Designing a minibinder against a B12-binding domain

The chemical problem at this site is to cover a mixed surface. A helical stretch of the target presents tryptophan, methionine, valine and leucine side chains, with histidine and glutamate close by and loops alongside. A binder has to bury the nonpolar groups without leaving the polar ones short of partners.

The target is a B12-binding domain-containing protein from Actinomycetes: MSVHPIRTHPLRVTVSSVSSDAHMWNLVHLQLLLEEAGHEVTNLGVCPPDATVLDACRGADRPDLLVLSTVNGHGHLDGLRLVRTLRRDPGLAGLPVVIGGKLGVRGAADDRLGQRLLDAGFTAVFNETEEPAERLLADFLCFLGTLAATAPRIPVGAR

The starting design is a helical minibinder of 64 residues: PSLEEFLEEIEYYADKGDVEKAAEVMKKARRYVRRNGIPYSRAKGYAERFDELYIKALEVAAAQ

Predicted complex (target, then binder):
């Protein structure tokens, strides 16, 4: 297998907290990591109303990816509400949306939280309560590489 | 600049409710931590203090 992948392009990535989460330090960390990887970042900040996030993704400002980041332990509830609204909006059809951070209560036995988020319409989930931060970062960067690649998607059954 | 100097700078803007400048200082501070390889154990207390001052900026701005 070649170590020189098909040419990839910088992504336009919008990062945001959720309406209940005012943690800026971790959101800025995410922004810096994305910029170091060569992507263009728009940072919507903390405590944004859902409408602000969705409006930022419409029309000429549409990003290649929306990333929701939350570390307050309950922001996944805001994320569920937001993504459900997003998936019902024809103007946002097909937009990749991911959520990451501290999703759910530490020690809570909700092994299905990730699946519920995916079922609601998130493209991928990166939960710090389930995996070490270093592994989640690697998984996220791998996801970005896959998204940025110009290679065709592998059809179901082609494996 | 040191992390204490960044804290003084963000506090200055937080007292004015200047959310944009406070966010700019936070980005500079976070970049400093990453570029200088400051370990999590040392940076953790600063992260909490930066977030507290950023929340203050938001509160002061909202009161205007």
């Amino acid at each position: 297998m070649s170590v020189h992948p098909i040419r990839t392009h910088p992504l336009r990535v919008t990062v945001s907290s959720v309406s209940s989460d005012a943690h800026m330090w971790n959101l800025v960390h995410l922004q810096l990591l994305l910029e170091e990887a060569g992507h263009e970042v728009t940072n919507l900040g903390v405590c944004p109303p859902d409408a602000t996030v969705l409006d930022a993704c419409r029309g000429a400002d549409r990003p290649d990816l929306l990333v929701l980041s939350t570390v307050n332990g309950h922001g996944h509830l805001d994320g569920l509400r937001l993504v459900r609204t997003l998936r019902r909006d024809p103007g946002l059809a097909g937009l990749p949306v991911v959520i990451g951070g501290k999703l759910g209560v530490r020690g809570a036995a909700d092994d299905r939280l990730g699946q519920r988020l995916l079922d609601a319409g998130f493209t991928a989930v990166f939960n710090e309560t389930e995996e070490p931060a270093e592994r989640l970062l690697a998984d996220f960067l791998c996801f970005l590489g896959t998204l940025a690649a110009t290679a065709p998607r592998i059809p179901v059954g082609a494996r | 600049p040191s992390l204490e100097e960044f804290l003084e700078e963000i506090e200055y803007y937080a007292d004015k409710g200047d959310v944009e400048k406070a966010a700019e200082v936070m980005k500079k501070a976070r970049r400093y931590v990453r570029r200088n390889g400051i370990p999590y154990s040392r940076a953790k207390g600063y992260a909490e203090r930066f977030d507290e001052l950023y929340i203050k900026a938001l509160e002061v701005a909202a009161a205007q």

The binder's second and third helices face the target. Each step makes one or two substitutions in the template, the best design so far, and is judged against it. Every structure and effect described here is a prediction, and none rests on a binding measurement.

Step 1. The substitutions are R to K at position 34 and A to H at position 47. Binder R34 touches target L33 and forms a salt bridge with E36, while binder A47 lies against target W25. Predicted binding is reduced, and the template stays. K34 keeps the salt bridge but loses L33, and H47 still meets W25. The lost contact or the bulkier histidine could be responsible.

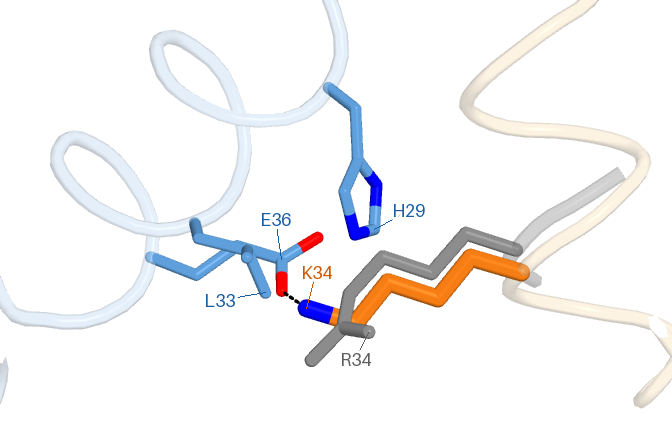
R to K at position 34 near target H29, L33 and E36, with the old side chain gray, the new one orange and target residues blue. Each close-up shows one of several predicted models, with close polar atoms joined by dashes; the discussion ignores those that don't recur across predictions.

Step 2. The substitution is D to G at position 51, in the third helix. Binder D51 rests against target H23 and hydrogen bonds to the backbone of M24 and W25. The predicted effect is strongly negative, so D51 stays. The variant cannot be placed on the target with confidence. Glycine has no side chain to accept hydrogen bonds, which probably removes an anchor.

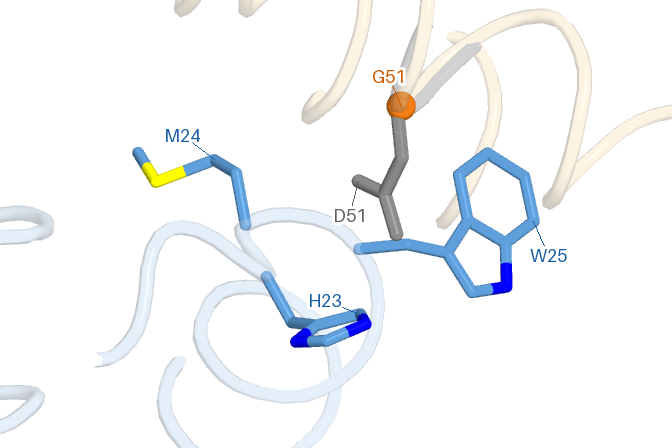
D to G at position 51, overlaid on the template's pose, with target H23, M24 and W25.

Step 3. This step pairs Y to W at position 40 with L to Q at position 58. Binder Y40 has no consistent target contact, and L58 only grazes target V46. Predicted binding is improved, and both enter the template. W40 brushes target W25, Q58 hydrogen bonds to the backbone of target V46, and binder K27 gains contact with target Q31. An amide can satisfy a loop backbone as leucine cannot, but neither substitution can be credited separately.

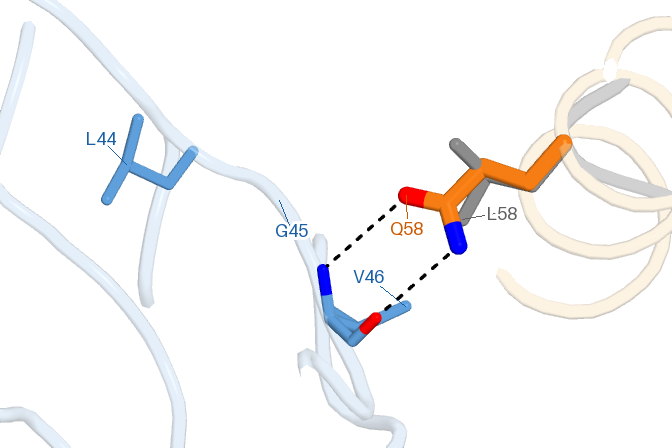
L to Q at position 58 near target L44, G45 and V46, with the old binder overlaid on the new pose.

Step 4. Next comes D to Y at position 51. The binder's aspartate touches target H23 and M24 and holds the backbone of M24 and W25. The substitution is expected to hurt greatly and is dropped. No reliable bound arrangement emerges. A large ring probably cannot reproduce the close hydrogen bonding of a short carboxylate.

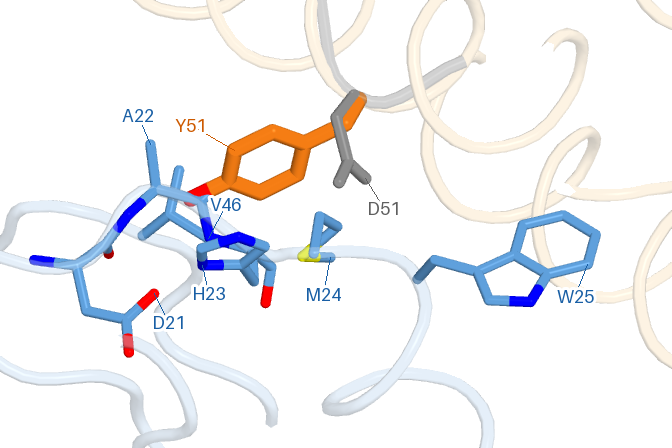
D to Y at position 51, overlaid on the template's pose, with target A22, H23, M24 and W25.

Step 5. The substitution is R to I at position 30, in the second helix. Binder R30 lies across target W25, V28, H29 and L32 and hydrogen bonds to H29. The predicted effect is positive, and I30 joins the template. Isoleucine touches the same residues without the hydrogen bond. This largely nonpolar patch seems to suit a compact hydrocarbon better than a flexible, charged side chain that is costly to bury.

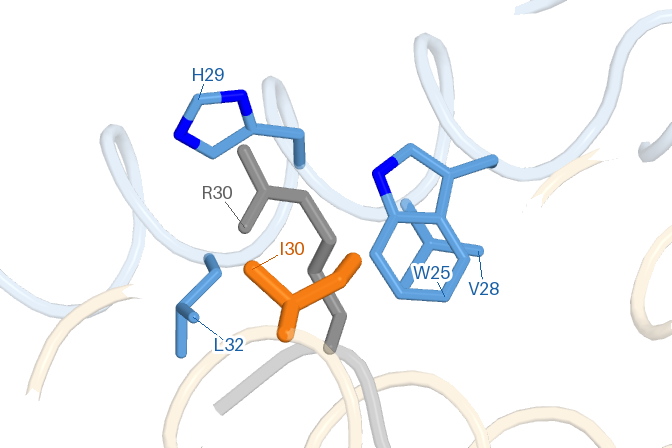
R to I at position 30, with target W25, V28, H29 and L32.

Step 6. The substitution is M to F at position 26, where the binder's methionine sits against target M24, W25 and V28. Predicted binding is reduced, so the template keeps methionine. F26 reaches the same residues, but binder Y54 loses target V46, and binder I55 loses target A22. The rigid ring may be too bulky, easing the third helix away from the loops.

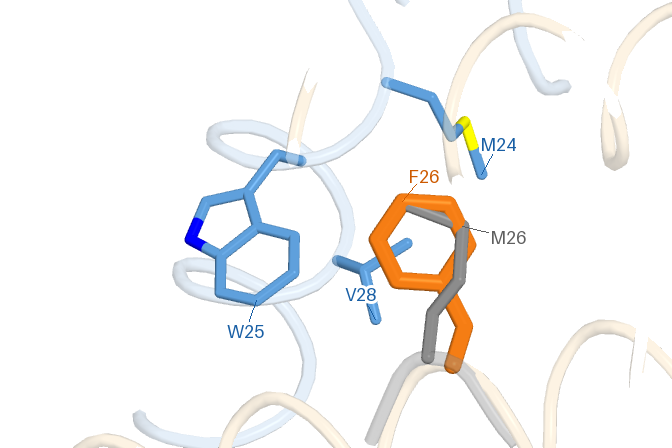
M to F at position 26, with target M24, W25 and V28.

Step 7. Here A to I at position 23 accompanies D to Y at position 51. Binder A23 has only a glancing contact with target V28, while D51 touches target H23 and M24 and bonds to the backbone of M24 and W25. The pair is expected to hurt badly, and neither is kept. I23 lies against target M24 and V28, but Y51 meets only A22, which binder I55 no longer touches. Given step 4, the missing backbone hydrogen bonds are the likely cause.

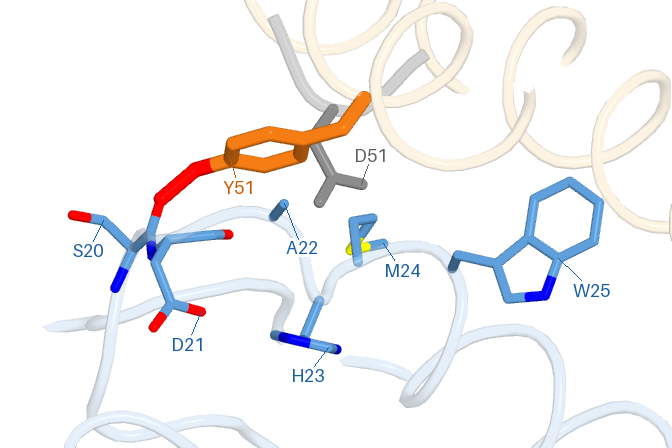
D to Y at position 51, with target residues S20 through W25.

Step 8. The substitution is M to I at position 26, replacing the binder's contact with target M24, W25 and V28. It is expected to help, and I26 passes into the template. The partners are the same, so the contacts alone do not explain the gain. Isoleucine may fill the space with less flexibility than methionine and less bulk than phenylalanine.

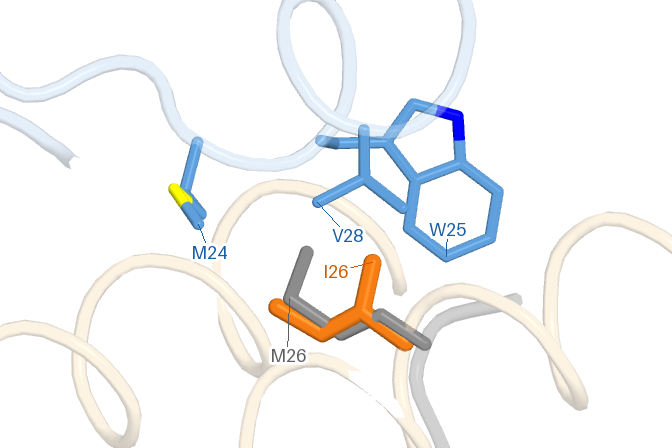
M to I at position 26, with target M24, W25 and V28.

Step 9. The substitutions are D to N at position 51 and I to V at position 55. Binder D51 touches target H23 and M24 and bonds to the backbone of M24 and W25, while I55 rests on target A22. Predicted binding is essentially unchanged, and the template stands. N51 keeps H23 and the hydrogen bonds, though it no longer presses against M24. V55 lightly touches target A22 and V46. Asparagine can also accept hydrogen bonds, so the charge may be dispensable in this pairing.

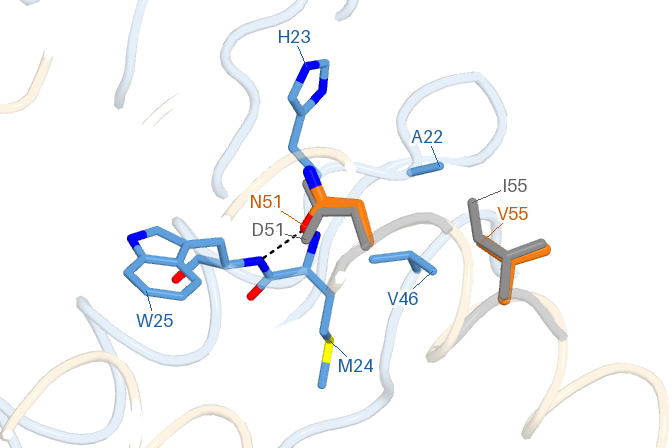
D to N at position 51 and I to V at position 55, with target A22, H23, M24, W25 and V46.

Step 10. This step combines K to E at position 28 with D to N at position 51. Binder K28 has no lasting target contact, and D51 holds the target backbone as before. Predicted binding is sharply reduced, and both are discarded. E28 makes no lasting contact either, and N51 behaves as in step 9, so the contacts do not explain the loss. Suspicion falls on the charge reversal, which might disturb the binder's helix or repel the target's glutamates, but it is not tested alone.

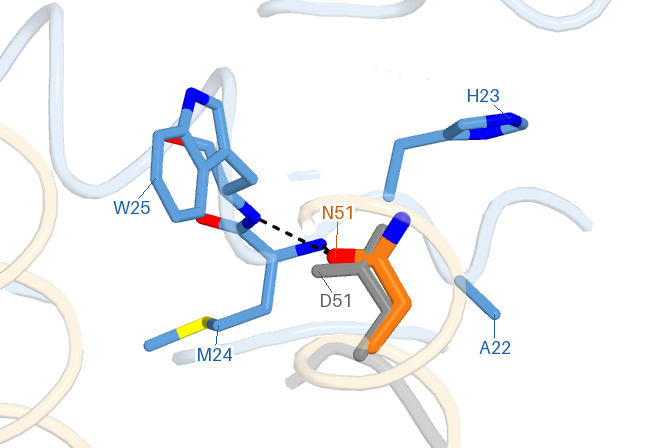
D to N at position 51, with target A22, H23, M24 and W25.

Step 11. The substitution is F to L at position 50, where the binder's ring lies against target W25. The predicted effect is large and negative, so F50 remains. L50 still touches W25, and binder A23, W40 and D51 gain contacts with target M24, H29 and W25, respectively. However, binder I26 loses target W25 and V28, and K27 loses L32. The ring probably supports the packing that positions the second helix.

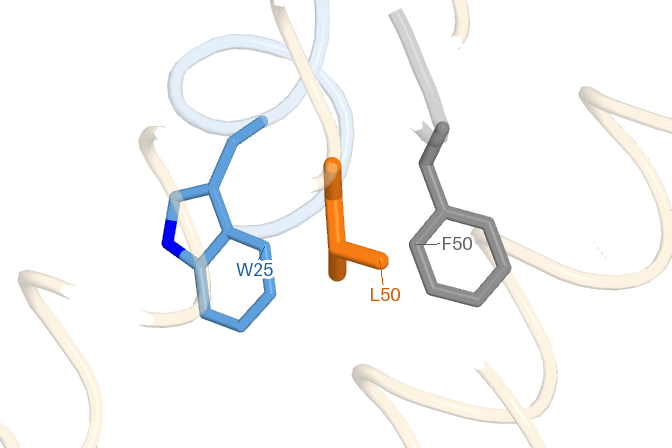
F to L at position 50, with target W25.

Step 12. The substitution is A to V at position 43, where the binder has no regular target contact. Predicted binding is about the same, and alanine is retained. V43 reaches target W25, but one more neighbor apparently adds little to a ring already well covered.

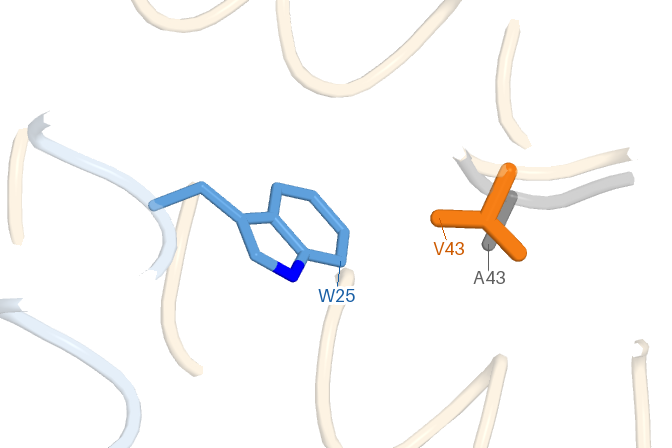
A to V at position 43, with target W25.

Step 13. The substitution is F to Y at position 50, the binder ring that meets target W25. The predicted effect is neutral, and the template keeps phenylalanine. Y50 also lies against W25, suggesting that the added hydroxyl is tolerated while the aromatic ring does the work.

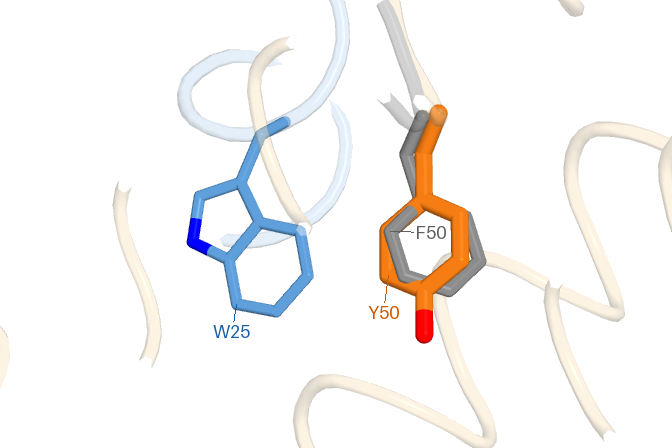
F to Y at position 50, with target W25.

Step 14. The substitution is I to H at position 10, in the binder's first helix, which has no persistent target contact at this position. Predicted binding is effectively unchanged, and I10 stays. Histidine also remains clear of the target, which probably explains the indifference.

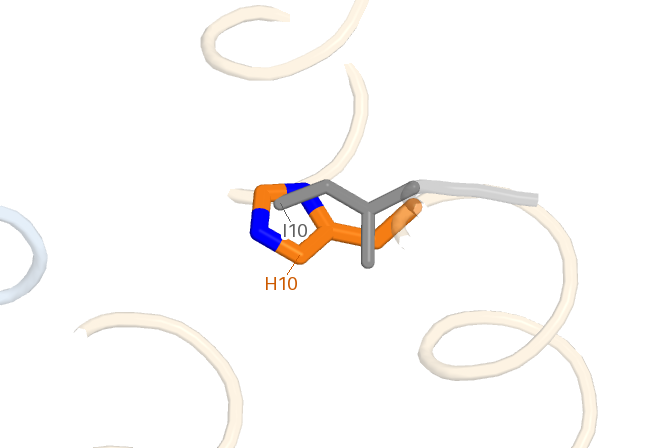
I to H at position 10, with no target residue near enough to draw.

Step 15. The substitutions are K to R at position 27 and F to I at position 50. Binder K27 touches target V28 and L32 and forms a salt bridge with E35, while F50 meets target W25. Together they are expected to hurt severely, and the template is left as it is. R27 keeps only V28. I50 still touches W25, but binder I26 loses target W25 and V28, and A29 loses W25. The resemblance to step 11 implicates the missing ring, although the broken salt bridge may contribute.

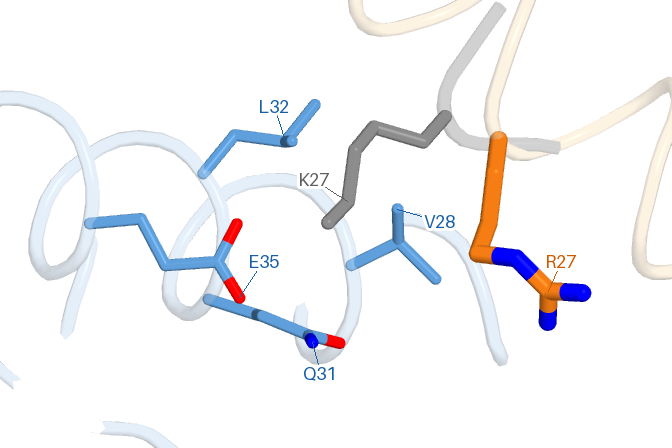
K to R at position 27, with target V28, Q31, L32 and E35.

Step 16. The substitution is E to R at position 59, a third-helix binder residue without a stable target contact. The predicted effect is negligible, and E59 is kept. R59 finds no partner either, so charge here seems to matter little.

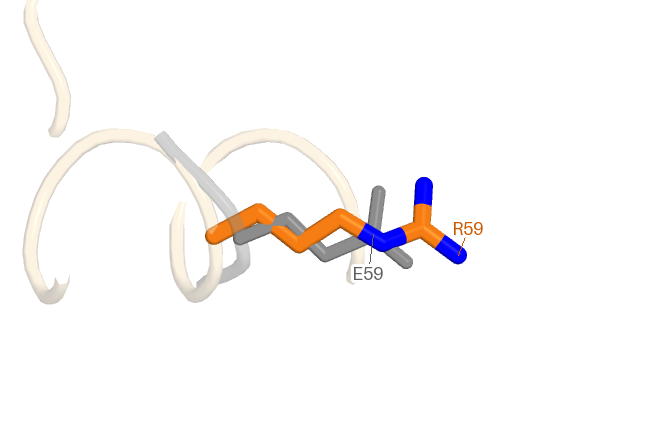
E to R at position 59, with no target residue near enough to draw.

The best design is the template from step 8, carrying I26, I30, W40 and Q58. Its interface is modelled with confidence, and its predicted binding is greatly improved over the start.

Its sequence is: PSLEEFLEEIEYYADKGDVEKAAEVIKKAIRYVRRNGIPWSRAKGYAERFDELYIKAQEVAAAQ

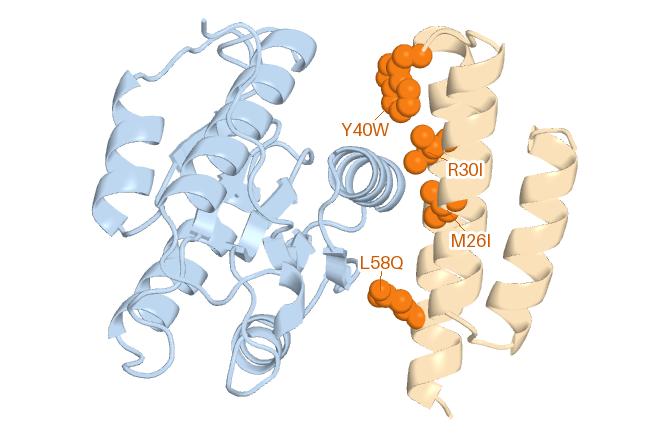
The final complex, with the target pale blue, the binder pale orange and side chains that differ from the start as orange spheres.

The predictions favor a binder that surrounds target W25 and covers the neighboring M24, V28 and L32 with nonpolar groups. Isoleucine is the preferred residue among those tried at binder positions 26 and 30, and position 50 favors an aromatic ring, either F or Y. Binder A29, V33, W40 and A47 complete the enclosure of W25.

Beside this patch, the predictions favor a short hydrogen bond acceptor at binder position 51 for the backbone of target M24 and W25. Aspartate is the safest choice, since asparagine is tolerated in only one of two pairings. Binder Y54 and I55 cover target M24, V46 and A22, and Q58, whose predicted benefit is seen only together with W40, bonds to the V46 backbone. Binder K27 and R34 supply positive charges for target E35 and E36.

The substitutions to avoid, by prediction, are glycine or tyrosine at binder position 51, phenylalanine at 26, and an aliphatic residue in place of the ring at 50. Glutamate at 28 is suspect, while the changes tried at 10, 43 and 59 offer no expected gain.